Side-chain changes in a nanobody designed against a DUF1905 protein

The starting design was a 125-residue nanobody (VHH), modelled with all three CDR loops against a DUF1905 domain-containing protein from Alphaproteobacteria. Every structure and effect on binding described here came from computational prediction, and none was measured.

Target sequence: MAEGFTFTARILRKEAFLPRYVVVKPEFVLGRTGSFAALVSLNGSAPFARTVHPWGKGSEAFFFNLTEPQCRKAGVDTGSVCEVRVEPLDR

Starting nanobody: QVQLQESGGGLVQAGGSLRLSCAASGRTGDIFIMGWFRQAPGKEREFVAAINWDTGETKYVDSVKGRFTISRDNSKNTVYLEMNSLKPEDTAVYYCGAIDYNSEGPRSPSAYSYWGQGTQVTVSS

The two are predicted to dock like this:
């Protein structure tokens, strides 16, 4: 069964050419070692599918990317702080 | 998993043109950046061009600016490299790559999770 979780996060972007993303803290992904599919909702907006990936490089955090339409529909942009709901689809 | 297949390579005279294609298949919904790299014999794979799949924004290596154009057709899950004013030094195997999550940027080969098998471009003088 999927274990959904909710947290507050800032929308990040390394540079203008790269996608926006959200970091998922390790406490929400305990026991996971690889990427997983999920439904994501930002600020209670309509959910959309994303793959949540391990950050790698020795970090236990995960992340997922956002597209411009996903950010626009949720009314967020780089630097926005928003409520993030993640519902894994792999259980 | 994502599979990438390049096509459109061949032999062309200096000053000529070629159009490379890279078709993506499989689980393509997470691809955010597609890029072209090239590798001449005895050299390392070098960045040529990249496109942000979502926004259409492009980047190029300086040596191809004004001569090469990267573009995409989302309805066909395909990216193109239009190569004009070709020079003998453009001779190489051209590889298509894809980035499906955040990394160190589109110019580094290590940023790419998937690669095609390559297509040969040979420019004769």
């Amino acid at each position: 069964m999927a274990e959904g979780f909710t947290f507050t996060a800032r929308i990040l972007r390394k540079e203008a050419f790269l996608p926006r993303y959200v970091v998922v803290k390790p406490e929400f992904v305990l026991g996971r070692t690889g990427s997983f599919a999920a439904l994501v909702s930002l600020n209670g907006s309509a959910p959309f599918a994303r793959t949540v990936h391990p950050w790698g490089k020795g970090s236990e955090a995960f992340f997922f990317n956002l597209t411009e339409p996903q950010c626009r529909k949720a009314g967020v942009d780089t630097g926005s702080v928003c409520e993030v709901r993640v519902e894994p689809l792999d259980r | 998993q994502v599979q990438l297949q390049e096509s459109g390579g061949g032999l062309v005279q200096a000053g000529g043109s070629l159009r490379l294609s890279c078709a993506a298949s499989g689980r393509t919904g997470d691809i955010f950046i597609m890029g072209w790299f090239r590798q001449a014999p005895g050299k390392e794979r070098e960045f040529v061009a990249a496109i942000n799949w979502d926004t259409g924004e492009t980047k190029y290596v300086d040596s191809v600016k004004g001569r090469f154009t990267i573009s995409r057709d989302n309805s066909k899950n395909t990216v193109y490299l239009e190569m004009n004013s070709l020079k003998p030094e453009d001779t190489a195997v051209y590889y298509c790559g894809a980035i499906d999550y955040n990394s160190e940027g589109p110019r580094s080969p290590s940023a790419y999770s998937y690669w095609g098998q390559g297509t040969q471009v040979t420019v004769s003088s």

Numbering runs sequentially along each chain and follows no antibody scheme. Binder residues I33, A50, N52, E57, K59 and P106 gathered around the target's F17, a loop residue whose backbone also hydrogen-bonded to binder N52. In CDR1, G29 and D30 made polar contacts with the target's R50 and T51, with F32 nestled alongside. D54 and T55 of CDR2 met the target's E68, while Y101 of CDR3 lay against the target's H53 and F63.

The variant N102→F + S103→E scored below the starting design. The original CDR3 residues only grazed the target, N102 at F63 and S103 at K14 and L18. The variant could not be placed reliably, so it was unclear whether the added ring or the added charge was responsible.

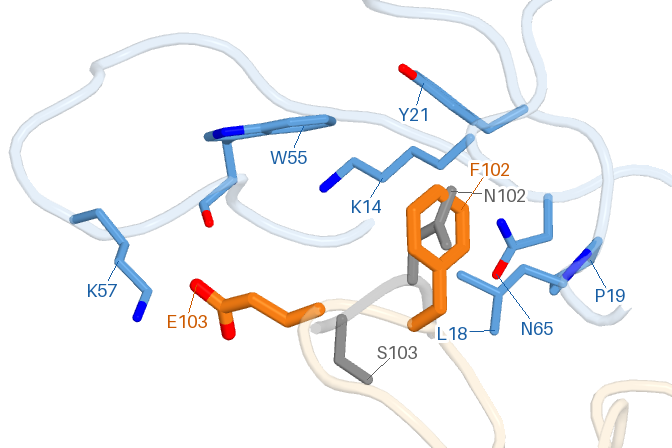
N102→F + S103→E near target K14, L18, Y21 and N65, with old side chains in gray, new ones in orange and target residues in blue. These views use one predicted model apiece and draw its polar contacts as dashes; a bond that most other predictions lack is treated as absent in the text.

With D54→N + D100→N, predicted binding was reduced. Binder D54 had hydrogen-bonded to the backbone of target E68 despite their like charges, and D100 had brushed target H53 and N65. Neutralizing D54 might have eased repulsion, but any such benefit did not show in this pair, whose binding mode was uncertain.

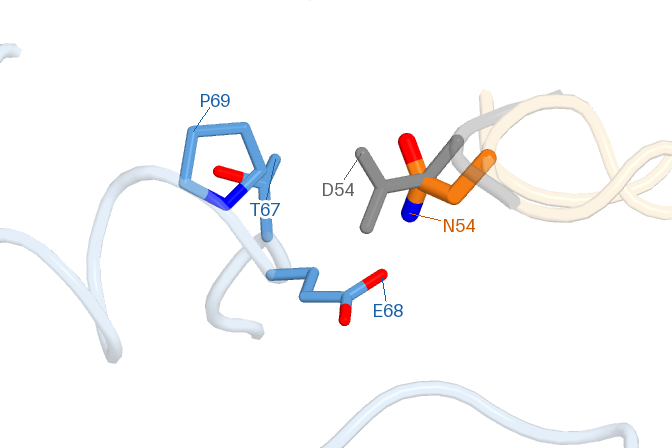
D54→N beside target T67, E68 and P69.

N52→F + P106→I was predicted to destabilize the complex severely. Both original residues touched target F17, and N52 also bonded to its backbone. Phenylalanine cannot make that side-chain hydrogen bond, a plausible cost, although no dependable pose emerged to confirm it.

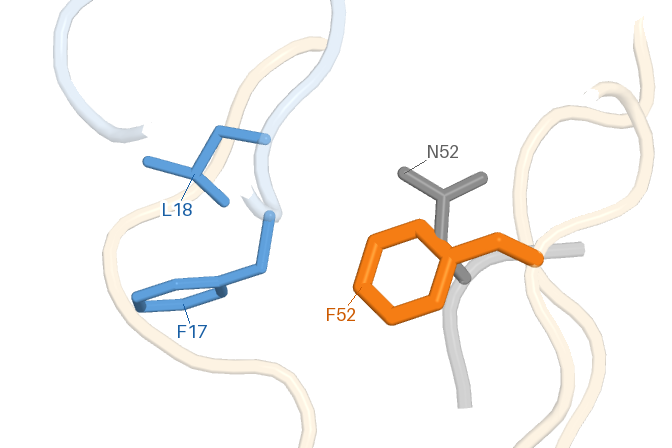
N52→F with target F17 and L18.

N52→F + S103→K also scored far below the starting design and could not be positioned with confidence. Binder S103 had been only marginally involved, so suspicion fell on the substitution shared with the previous variant, which removed the bond to target F17.

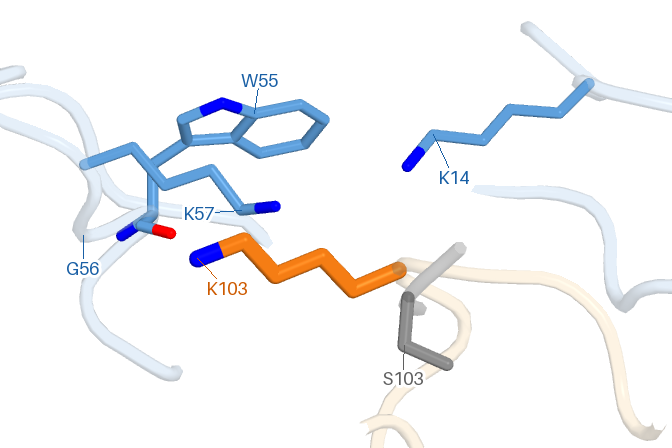
S103→K near target K14, W55 and K57, with the variant laid onto the earlier design's pose.

Predicted binding was essentially unchanged by I51→V + S103→Y. Binder position 51 skimmed target F17 with either side chain. The tyrosine reached much further than serine, contacting target L18, P19, F63 and N65 and hydrogen-bonding to N65. These extra contacts brought no net gain, and the starting design remained the running best.

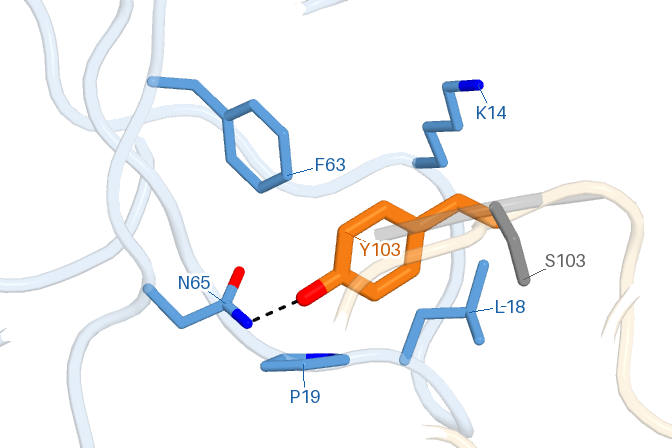
S103→Y among target K14, L18, P19, F63 and N65.

For F32→N + D54→I, predicted binding fell sharply. The binder's F32 ring had rested against target P19, R50, N65, L66 and T67, next to the patch where D54 met T67 and E68. Changing both may have disrupted this stretch of interface, but the model offered no trustworthy arrangement to inspect.

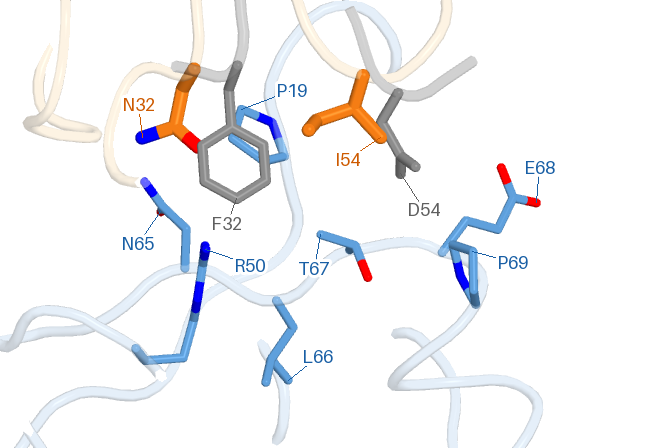
F32→N + D54→I with target P19, R50 and N65 through P69.

G29→V + D100→L scored about level with the running best and was not kept. Valine preserved the backbone hydrogen bond to target R50, and leucine, like the aspartate, made only glancing contact with target H53 and N65. The salt bridge from binder D30 to target R50 disappeared without an evident net penalty.

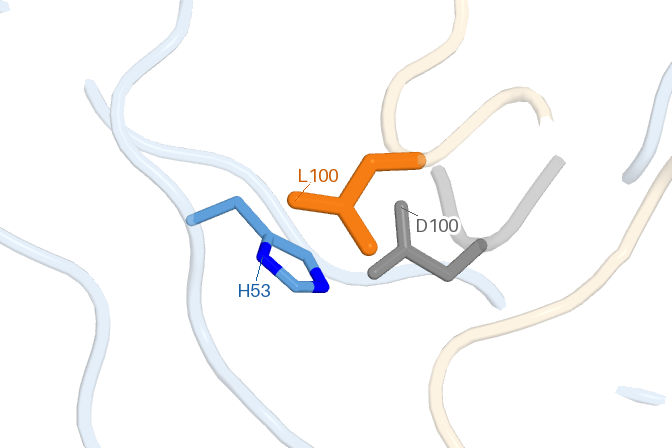
D100→L next to target H53.

The pair F32→Q + G105→T was predicted to destabilize the complex. Glutamine replaced the ring beside target P19 and N65, while threonine added bulk where glycine had just reached target L18. Lost packing or a stiffer CDR3 could have contributed, though the pose was too uncertain to tell.

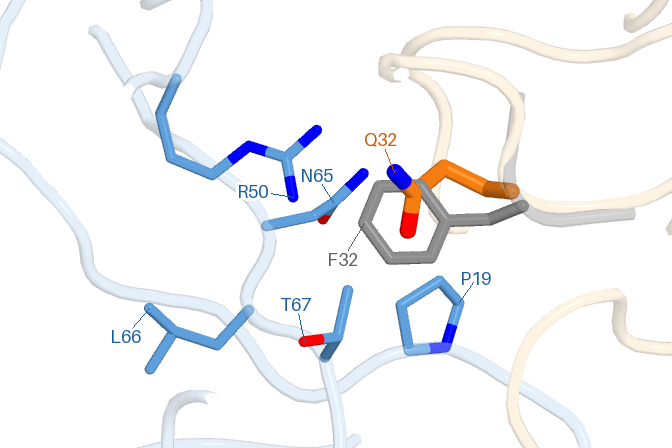
F32→Q with target P19, R50, N65, L66 and T67.

D30→L + N52→E scored far below the running best, with no reliable placement. Leucine could not reproduce the salt bridge to target R50 or the hydrogen bond to target T51. Glutamate is longer than asparagine and lacks its hydrogen-bond donor, so it may have fitted poorly against the backbone of target F17.

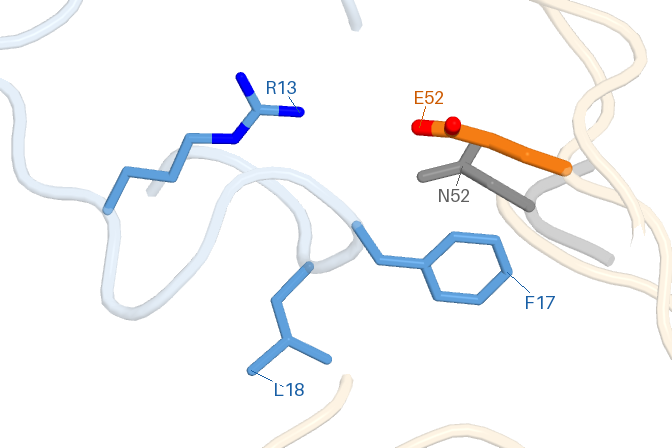
N52→E near target R13, F17 and L18.

Predicted binding was reduced with N52→E + E57→D. Both positions had bordered target F17, and the variant's own contacts could not be established. Every variant that replaced N52 had now lost ground, suggesting that this small amide suited the site, although it was never changed alone.

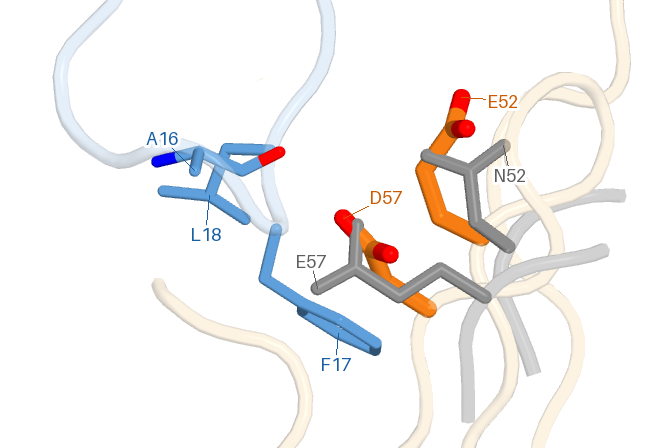
N52→E + E57→D with target A16, F17 and L18.

F32→Y + P106→T scored below the running best and left the docking in doubt. Tyrosine retained the ring near target P19 and N65 but added a hydroxyl, while threonine replaced a rigid proline that had leaned on target F17. Either crowding or a looser CDR3 might explain the result.

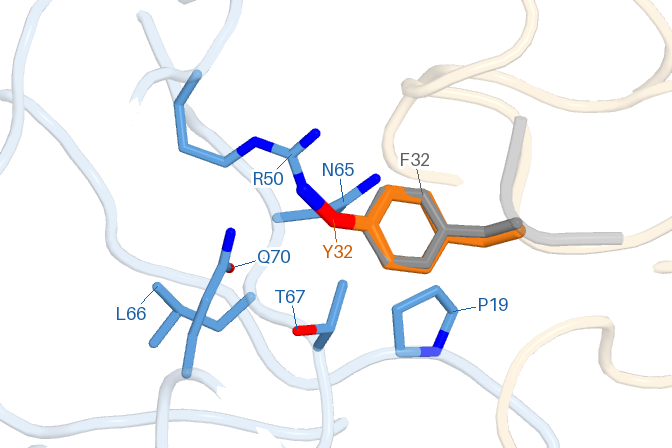
F32→Y with target P19, R50, N65, L66, T67 and Q70.

With G29→L + I99→T, predicted binding improved greatly, and this variant became the running best. Leucine kept the backbone hydrogen bond to target R50, and position 99 had no consistent target contact before or after. The clearest change was at the unaltered binder D100, which now pressed against and hydrogen-bonded to target H53 and formed a backbone hydrogen bond with target N65. The pair may have helped the loops settle, but neither substitution could be credited alone.

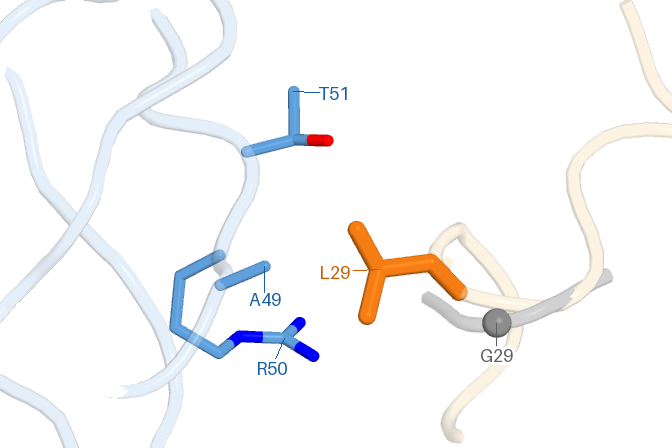
G29→L beside target A49, R50 and T51.

On this new background, I33→W + Y101→K was predicted to destabilize the complex strongly. Binder I33 had touched target F17, and Y101 had covered target H53 and F63 while hydrogen-bonding to target S35. Tryptophan may have overfilled the space by F17, or lysine may have suited the aromatic patch poorly. No credible pose distinguished these possibilities.

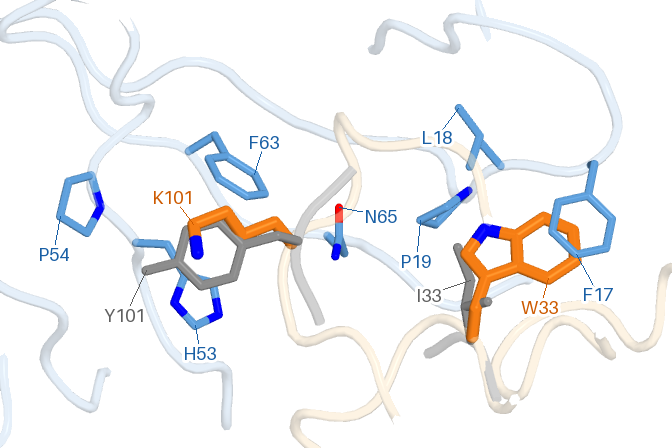
I33→W + Y101→K near target F17, H53, F63 and N65, with the variant laid onto the earlier design's pose.

M34→T + Y101→Q scored above the running best and replaced it. Neither residue at position 34 made lasting contact with the target. Glutamine gave up the tyrosine's bond to target S35 and only brushed target H53, P54, F63 and N65. The contacts did not explain the gain, but the ring at 101 was evidently dispensable here.

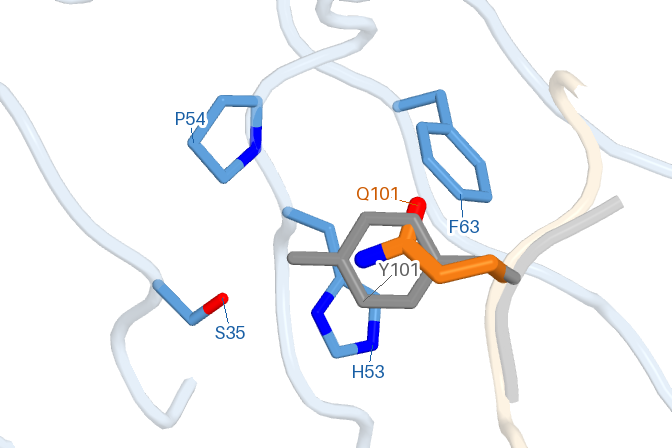
Y101→Q with target S35, H53, P54 and F63.

F32→A + Q101→Y left predicted binding about the same and was not carried forward. The restored tyrosine recovered its contacts with target S35, H53 and F63. Alanine retained only a light touch on target P19 and N65, and binder L29 lost contact with target A49. The earlier setbacks involving position 32 therefore did not mean that a ring was always needed there.

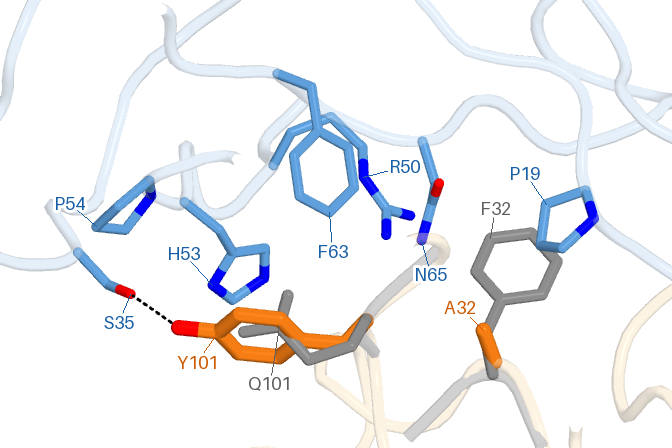
F32→A + Q101→Y with target P19, S35, R50, H53, F63 and N65.

F32→A + E57→I was predicted to stabilize the complex and became the running best. Alanine again gave up most of the ring's contacts, and binder L29 again parted from target A49. Isoleucine touched both A16 and F17 of the target, where glutamate had reached only F17. A nonpolar side chain plausibly suited these two nonpolar residues better, though its contribution was not isolated.

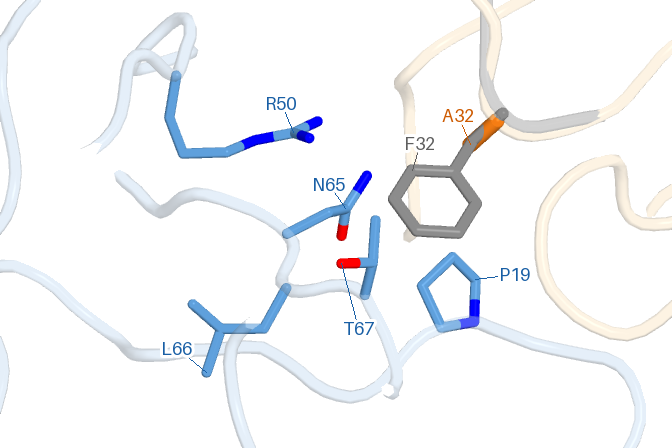
F32→A with target P19, R50, N65, L66 and T67.

That variant was the best overall, scoring far above the start with a confidently predicted interface. It carried G29→L + F32→A + M34→T + E57→I + I99→T + Y101→Q.

Final nanobody: QVQLQESGGGLVQAGGSLRLSCAASGRTLDIAITGWFRQAPGKEREFVAAINWDTGITKYVDSVKGRFTISRDNSKNTVYLEMNSLKPEDTAVYYCGATDQNSEGPRSPSAYSYWGQGTQVTVSS

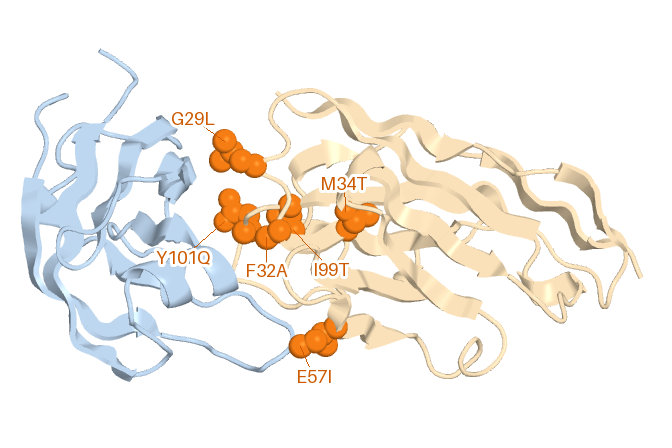
The whole final complex, with the target in pale blue, the binder in pale orange and side chains that differ from the start as orange spheres.

The predictions favored a binder that enclosed target F17, using I33, A50, I57 and P106 for nonpolar contact and N52 for a hydrogen bond to its backbone. Binder K59 flanked the same ring and formed a salt bridge with target E15.

They also favored polar CDR3 residues facing the target's strands. In the final model, binder D100 formed a salt bridge with target R50 and hydrogen bonds with H53 and N65. Binder N102 bonded to target K14, P19 and N65 while lying against Y21 and F63, and binder S103 met target W55 and K57. Elsewhere, binder R27 and D30 hydrogen-bonded to target T51, L29 rested on target R50, and D54 kept its bond to the backbone of target E68 despite the like charge.

The changes to avoid, judging from paired substitutions, were replacing N52, D54 or P106 and combining a bulky residue at 33 with a positive charge at 101. Aromatic rings at 32 and 101 proved unnecessary in the final background, and more contact did not by itself mean better predicted binding.